# Nanobody variants against a bacterial ClbS/DfsB family four-helix bundle protein

Target sequence: MTLQEIIADIHALNEDLEAYERKYGVLSETFYESYTSGEEPEDDTWMPDWADWAGAYKILFRRREQYPRAIQALRE

Starting nanobody (VHH) sequence: QLQLVESGGGLVQAGGSMRLSCAASGSVAISRSGWHRQAPGKQRELVAAIFSDGTIYDDSVKGRFTISRDNTKNTVYLQMNSLKVEDTAVYYCARRTSGPGNINYWGQGTQVTVSS

The two are predicted to dock like this:
């Protein structure tokens, strides 16, 4: 991925995550820790949002891991 | 209210290709569409998403899968090339509405099975 593509993905995913954070009142890392530990909500009505939120967070985390490598490659 | 109809799943050999479709019926503005998948014993994961101004892919499918849309048919596609056994999963279409509340609608899922 180019540096430009990584930054664009990060911005788009942050917008997604912020919308969910406002809706559910917790930051995404708190949500994701619960989600990956296998916790299930008492009510299945949250499941569509939770799967979407978790998927977005996972990709954002990977883009943030890729960013330092892309910056280093730019300096070479 | 939005109804989603997924189609295109089935059995395919490794190295093959398959195209999934997700048609929406209803007149609700959509801000984001995407495909998720869930393999047996795993959590559902985002595969690809399409916005008004770009696309996002999971690294495991980047370069092999392409998300696209046809706004005149209110349909989103997932073209899957160079399929691997690891791509075996139920694939779910997700559409998110514009405006307050950002309601997510999901399809019922379509099975994709990749055999070696």
């Amino acid at each position: 991925m180019t540096l430009q593509e990584i930054i664009a993905d990060i911005h788009a995913l942050n917008e997604d995550l912020e919308a969910y954070e406002r809706k559910y009142g917790v930051l995404s890392e708190t949500f994701y820790e619960s989600y990956t530990s296998g916790e299930e909500p008492e009510d299945d009505t949250w499941m569509p949002d939770w799967a979407d939120w978790a998927g977005a967070y996972k990709i954002l985390f990977r883009r943030r891991e890729q960013y330092p490598r892309a910056i280093q490659a730019l300096r070479e | 209210q939005l109804q989603l109809v997924e189609s295109g799943g089935g059995l395919v050999q490794a190295g093959g290709s398959m195209r999934l479709s997700c048609a929406a019926s209803g007149s609700v503005a959509i801000s984001r569409s995407g495909w998720h998948r869930q393999a047996p014993g795993k959590q559902r994961e985002l595969v690809a998403a399409i916005f008004s101004d770009g696309t996002i892919y999971d690294d495991s499918v980047k370069g092999r899968f392409t998300i696209s849309r046809d706004n005149t048919k209110n349909t989103v596609y997932l073209q899957m090339n160079s399929l691997k056994v690891e791509d075996t999963a139920v694939y779910y279409c997700a559409r998110r509405t514009s405006g307050p509340g950002n309601i997510n609608y999901w399809g019922q899922g379509t099975q994709v099975t990749v055999s070696s």

The site on this ClbS/DfsB family protein is largely helical. It combines acidic residues (Asp16, Asp49, Asp52), nonpolar surface (Ala12, Leu13, Pro48, Ala51, Ile59) and basic residues (Lys23, Lys58, Arg63). The starting binder meets the acids with Arg32 in CDR1, Arg96 and Asn104 in CDR3, and framework His36. Its CDR2 residues Phe51 and Ile56 cover nonpolar surface, as do framework Leu46 and Trp106.

All structures and binding effects here are computed, not measured. Numbering runs sequentially along each chain and follows no antibody scheme. Each design is built from and compared with the incumbent, the best design so far.

## 1. R32E, D58E, N102W

With R32E, D58E and N102W, predicted affinity falls sharply. The variant has no reliable placement on the target. Binder Arg32 forms salt bridges with target Asp16 and Asp52 in the incumbent, so a glutamate there plausibly turns attraction into repulsion, though the other replacements may contribute. The starting design remains the incumbent.

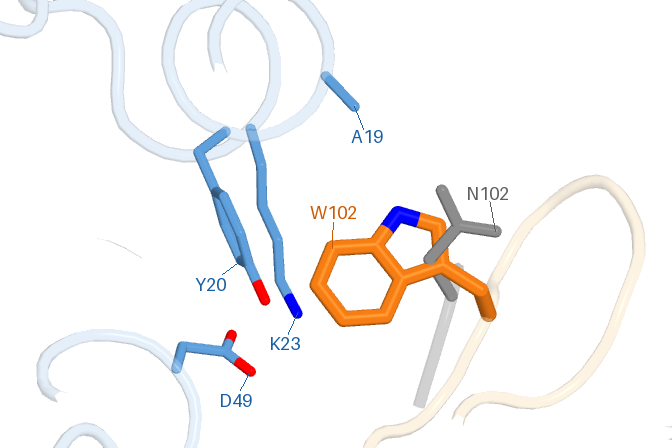
N102W laid onto the incumbent's pose near target Ala19, Tyr20 and Lys23, with the old side chain gray, the new one orange and target residues blue. The close-ups each come from a single predicted structure, whose polar contacts are dashed; a bond that most other predictions lack is treated as absent in the text.

## 2. D58N

For D58N, the predicted binding verdict is neutral, and the incumbent stays. Binder Asp58 grazes target Lys58 and Ile59, whereas Asn58, in a shifted pose, grazes target Pro48 and Ala51. Binder Glu45 loses its salt bridge to target Lys58, and binder Trp106 leaves target Ala51. These contacts do not explain the unchanged outcome.

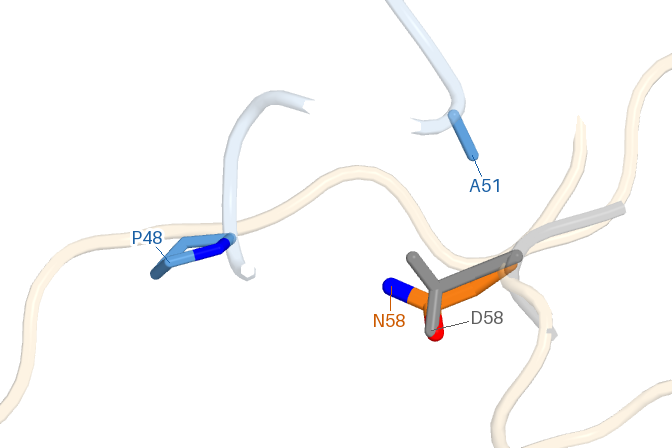
D58N near target Pro48 and Ala51, with the old binder laid onto the new pose.

## 3. I56N

I56N is predicted to disfavor complex formation. Binder Ile56 rests against target Leu13 and Ile59, and the variant's pose is uncertain. A polar amide probably suits this patch poorly, since it must shed water to lie against hydrocarbon side chains.

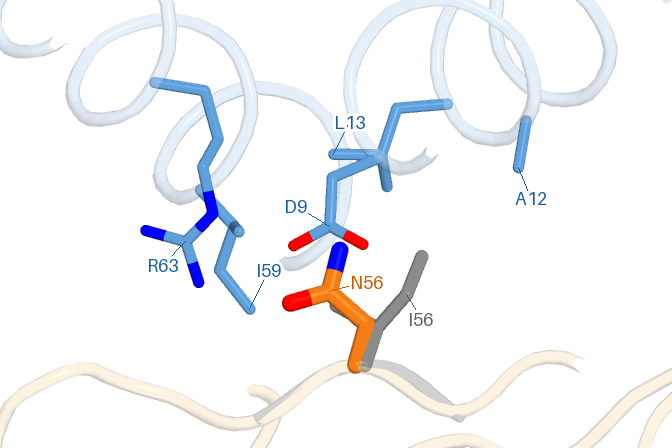
I56N on the incumbent's pose, beside target Leu13 and Ile59.

## 4. D58S

Here D58S greatly lowers modelled binding. No dependable complex emerges. Serine removes a negative charge near target Lys58, but so does the tolerated asparagine, so charge alone is an insufficient explanation. The faint contacts of binder Asp58 do not account for so large a loss.

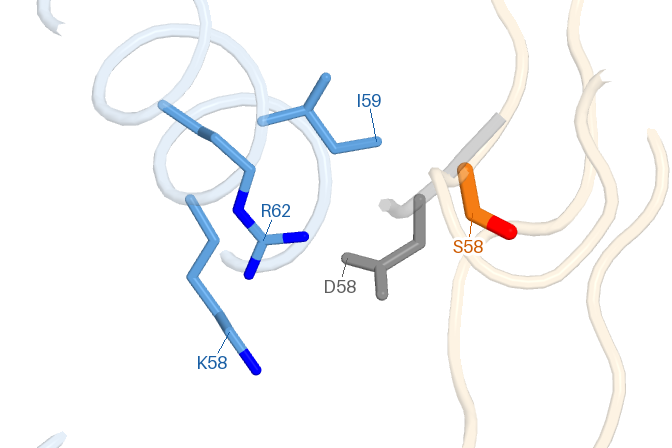
D58S with target Lys58, Ile59 and Arg62.

## 5. F51I, I56K, Y57H

The complex bearing F51I, I56K and Y57H is expected to be looser than the incumbent's. Its geometry is unresolved. In the incumbent, binder Phe51 lies on target Ala12, and binder Tyr57 bonds to target Arg63 through its backbone. Lysine at binder position 56 would bring charge to a nonpolar patch, a plausible cause that this design does not isolate.

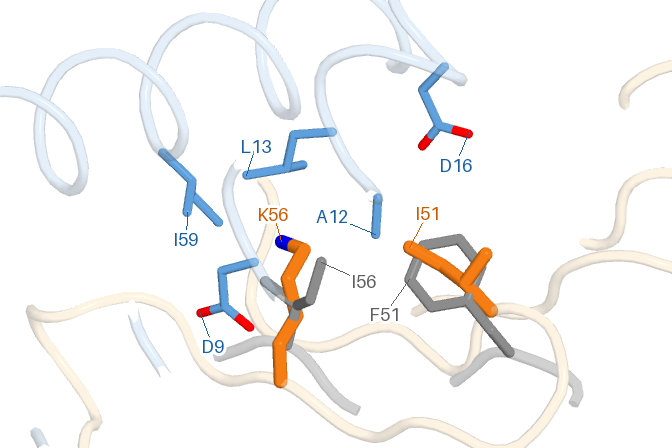
I56K and F51I on the incumbent's pose, near target Ala12, Leu13 and Ile59.

## 6. R96M

With R96M, computed affinity stays about where it was, and the replacement is not kept. Binder position 96 trades a salt bridge with target Asp16 for packing against target Tyr20. Binder Asn104 gains a hydrogen bond to target Asp52, while binder Gln43 stops packing against target Tyr35. Gains and losses may roughly cancel.

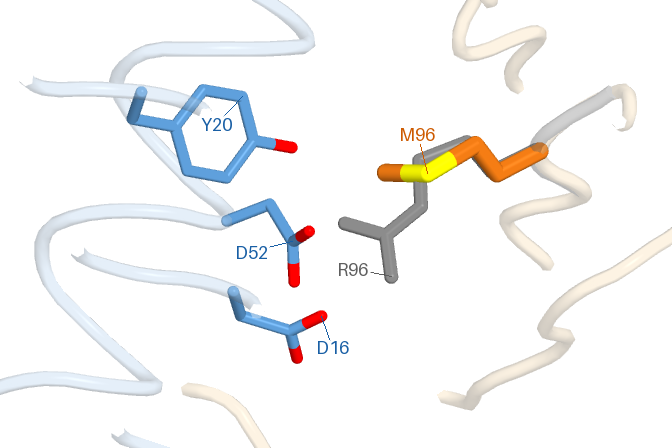
R96M with target Asp16, Tyr20 and Asp52.

## 7. Y57F, D58S, G101P

For Y57F, D58S and G101P, the computed verdict is strongly unfavorable. The binder cannot be placed with confidence. D58S alone gives a similarly large loss and could suffice here, masking any effect of removing the binder's Tyr57 hydroxyl or stiffening CDR3 with proline.

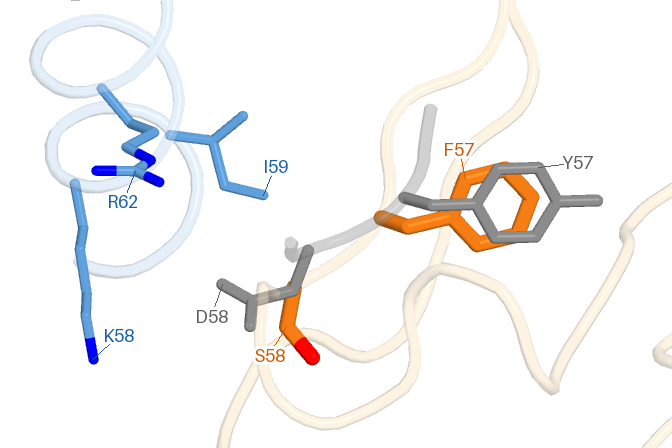
Y57F and D58S with target Lys58, Ile59 and Arg62.

## 8. I56K, D58E, G101D

I56K, D58E and G101D are predicted to disfavor complex formation heavily. The new contacts are uncertain. The binder gains charge where Ile56 meets nonpolar surface, a longer acid at position 58, and a side chain where Gly101 brushes target Lys23. Losing the isoleucine probably explains part of the cost.

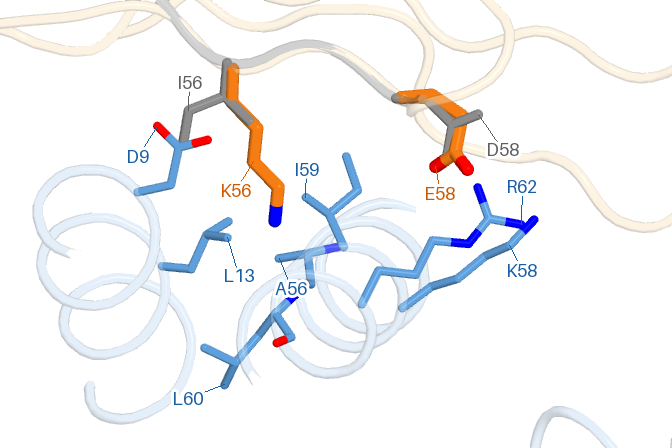
I56K and D58E on the incumbent's pose, near target Leu13, Lys58 and Ile59.

## 9. D58F

Here D58F lowers predicted binding steeply. No trustworthy pose results. An aromatic ring may fit poorly beside target Lys58 and Ile59, but small serine also fares badly. Since similarly shaped asparagine is tolerated, binder Asp58 may support the local backbone conformation.

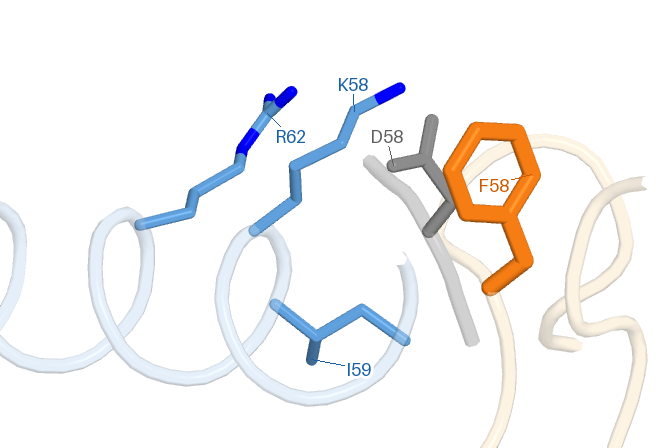
D58F with target Lys58, Ile59 and Arg62.

## 10. F51Y

The complex bearing F51Y is predicted to be tighter, and this design becomes the incumbent. Binder Tyr51 keeps the ring's packing against target Ala12 and adds a hydrogen bond to target Asp16. The backbone of binder Gly101 also gains a hydrogen bond to target Lys23. The added hydroxyl probably helps by reaching a polar partner without sacrificing nonpolar contact.

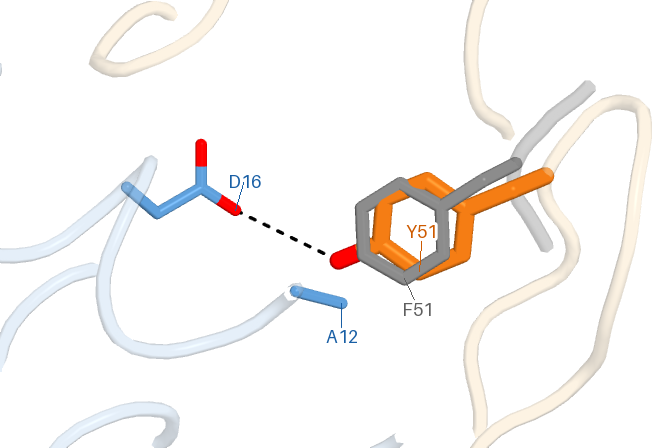
F51Y with target Ala12 and Asp16.

## 11. R32Y, T55G, G101S

With R32Y, T55G and G101S, modelled affinity falls. Binder Tyr32 packs against and hydrogen-bonds to target Asp52, but arginine's salt bridges to target Asp16 and Asp52 are gone. Binder position 101 loses its bond to target Lys23, and position 55 still only skims target Asp9. The lost charge pairing is a likely contributor.

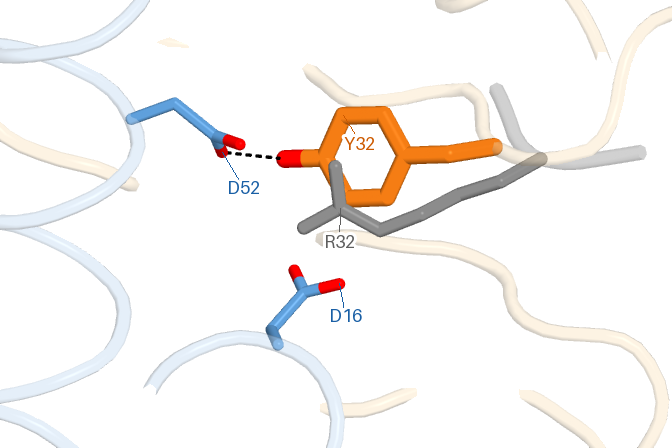
R32Y with target Asp16 and Asp52.

## 12. R32L

For R32L, the predicted verdict is severely unfavorable. The variant has no well-defined pose. Leucine offers neither charge nor side-chain hydrogen bonds to target Asp16 and Asp52. Because it comes alone, this replacement gives direct support for binder Arg32 as an anchor.

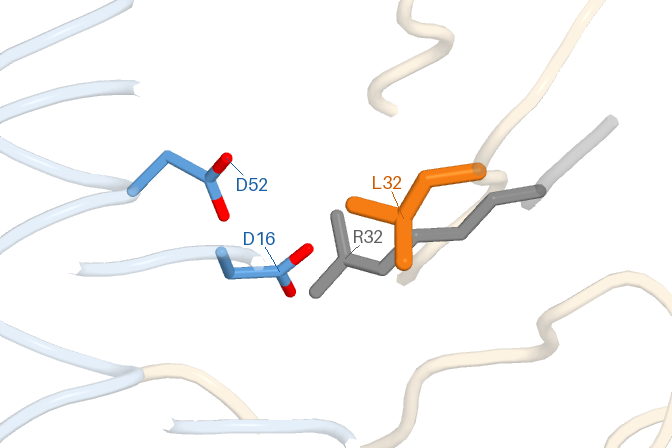
R32L with target Asp16 and Asp52.

## 13. Y51F, D58S, I103N

Y51F, D58S and I103N are expected to disfavor complex formation strongly. Only the incumbent's contacts can be read. There, binder Tyr51 bonds to target Asp16, and binder Asp58 now forms a salt bridge with target Lys58. Binder Ile103 lies against target Pro48 and Asp52. All these contacts are at risk, and D58S is already costly by itself.

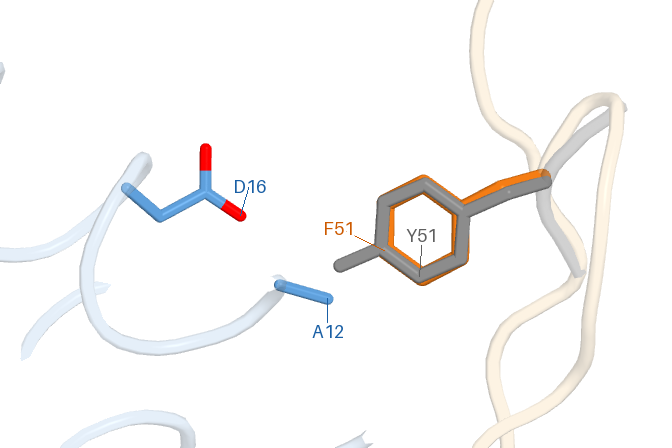
Y51F on the incumbent's pose, beside target Ala12 and Asp16.

## 14. Y51N, I56K, Y57I

The complex bearing Y51N, I56K and Y57I is modelled as far looser than the incumbent's. Its arrangement is uncertain. The binder loses the ring over target Ala12 and the isoleucine against target Asp9, Leu13 and Ile59. Removing so much CDR2 packing at once may explain the drop.

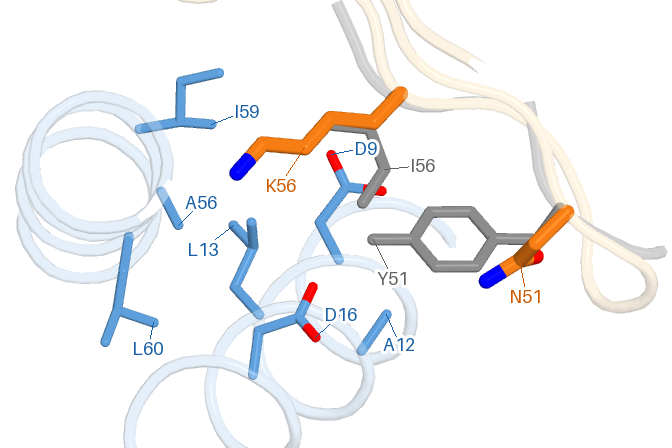
I56K and Y51N on the incumbent's pose, near target Ala12, Leu13, Asp16 and Ile59.

## 15. I56W, Y57D, I103W

With I56W, Y57D and I103W, expected affinity falls a long way. No credible placement emerges. Both binder isoleucines already sit against the target, so the much larger tryptophans may crowd the interface. Aspartate at binder position 57 could also disturb the backbone that bonds to target Arg63.

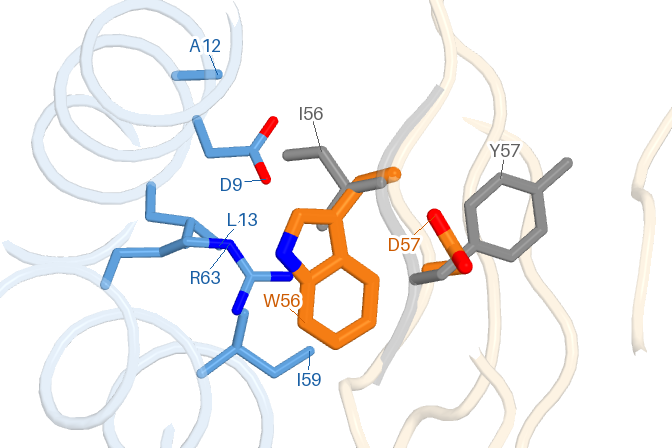
I56W and Y57D on the incumbent's pose, near target Leu13, Ile59 and Arg63.

## 16. D58M, R96Y, N102F

For D58M, R96Y and N102F, the modelled verdict is very unfavorable. The pose is unresolved. The replacements remove the salt bridges from binder Asp58 to target Lys58 and from binder Arg96 to target Asp16, and alter binder Asn102, which hydrogen-bonds to target Lys23. Their individual costs cannot be separated.

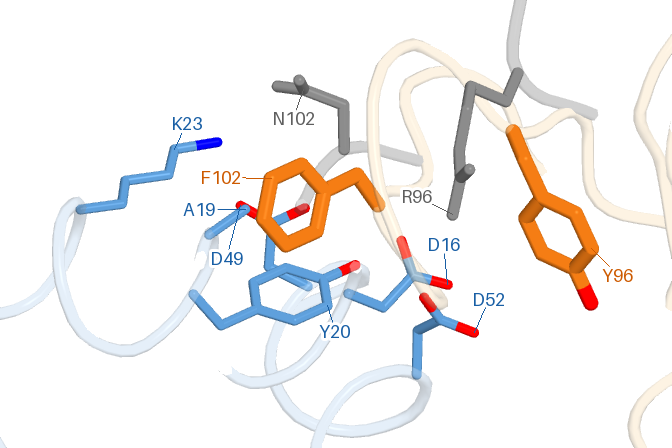
N102F and R96Y on the incumbent's pose, near target Asp16, Tyr20 and Lys23.

## 17. Y51M, N102G, I103T

Y51M, N102G and I103T are predicted to favor complex formation, and all pass into the new incumbent. Binder Met51 packs against target Asp16, replacing tyrosine's hydrogen bond and its contact with target Ala12. Binder Gly102 holds target Lys23 through its backbone. Binder Thr103 hydrogen-bonds to target Asp49, as the isoleucine backbone did, but gives up the packing.

Elsewhere, binder Arg32 gains packing against target Asp16, and binder His36 gains a hydrogen bond to target Asp52. Binder Gln43 and Gly101 lose hydrogen bonds, and binder Asp53 comes close to the like-charged target Glu15. A better fit around the target's aspartates may outweigh these costs, though no single replacement can be credited.

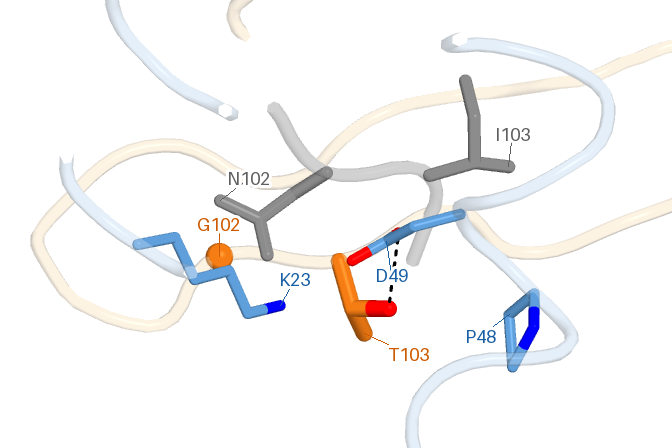
I103T and N102G near target Lys23, Pro48 and Asp49, with the old binder laid onto the new pose.

## 18. M51S, D53G, G102F

Here M51S, D53G and G102F raise predicted binding, and the design becomes the incumbent. Binder Phe102 spreads over target Ala19, Tyr20 and Lys23 while keeping the backbone bond to that lysine. Binder Gly53 removes the negative charge beside target Glu15, and binder Ser51 only brushes target Asp16.

Binder His36 and Thr103 lose hydrogen bonds, and binder Arg96 loses its salt bridge. New aromatic packing and relieved repulsion plausibly more than compensate, in unknown shares. Phe102 also appears in design 16, a reminder that a poor combination says little about each member.

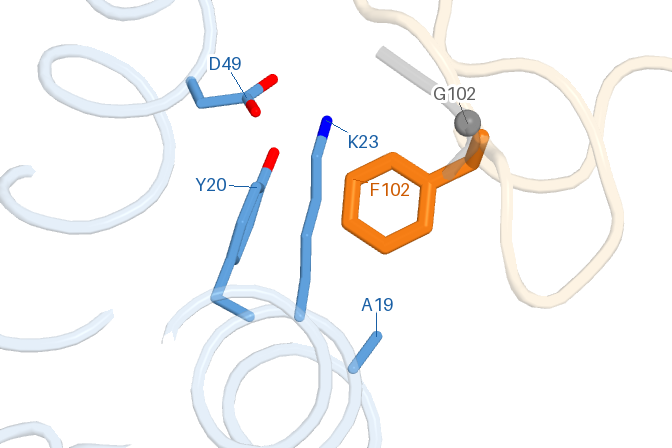
G102F with target Ala19, Tyr20, Lys23 and Asp49.

## 19. R96W

The complex bearing R96W is predicted to be much looser, so the incumbent stands. Binder Arg96 hydrogen-bonds to the backbone of target Asp16, whereas Trp96 bonds to target Tyr20 and Asp49 and presses against target Asp52. Packing against target Ala51 passes from binder Trp106 to binder His36. These contacts do not readily explain the loss. Methionine is tolerated in the starting background, so a bulky, rigid ring among the acids may matter more than the missing charge.

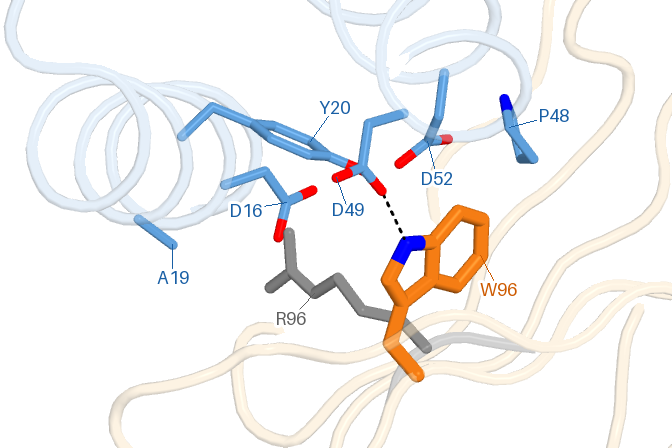
R96W with target Asp16, Tyr20, Asp49 and Asp52.

## Overall result

Design 18 is the best, with predicted binding far better than that of the start. Its net replacements are F51S, D53G, N102F and I103T, and its interface is modelled with confidence.

Final sequence: QLQLVESGGGLVQAGGSMRLSCAASGSVAISRSGWHRQAPGKQRELVAAISSGGTIYDDSVKGRFTISRDNTKNTVYLQMNSLKVEDTAVYYCARRTSGPGFTNYWGQGTQVTVSS

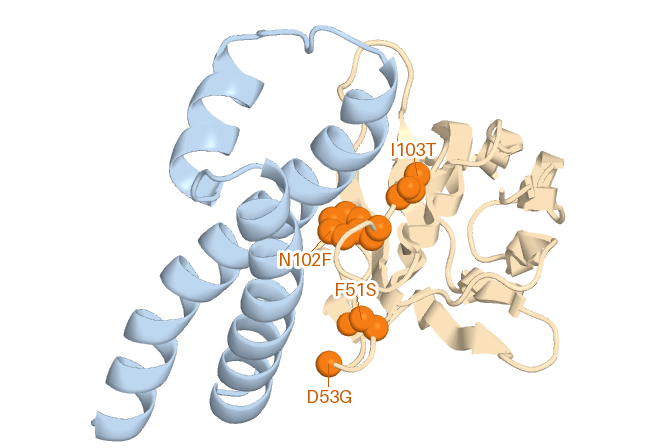
The whole final complex, with the target pale blue, the binder pale orange and the side chains that differ from the start as orange spheres.

## What this target wants from a binder

The predictions favor arginine at binder position 32, paired with target Asp16 and Asp52, and a medium-sized nonpolar side chain such as isoleucine at position 56, against target Leu13 and Ile59. They also favor keeping binder Asp58 despite its usually slight contact. Single replacements support each of these preferences.

With support only from combined replacements, they favor an aromatic ring at binder position 102 over target Ala19, Tyr20 and Lys23, threonine at binder position 103, and no acid facing target Glu15. Binder position 51 is adaptable, with tyrosine, methionine and serine each appearing in an improved design.

The rest of the modelled interface relies heavily on residues that are never varied. Binder Leu46 covers target Gly55, Ala56 and Ile59, and binder Trp106 covers target Pro48 and Ala51. Binder Asp59 pairs with target Arg62 and Arg63, while binder Asn104 hydrogen-bonds to target Tyr20 and Asp49.

On the binder, the predictions argue against losing the positive charge at 32, polar or charged side chains at 56, serine or phenylalanine at 58, and tryptophan at 96.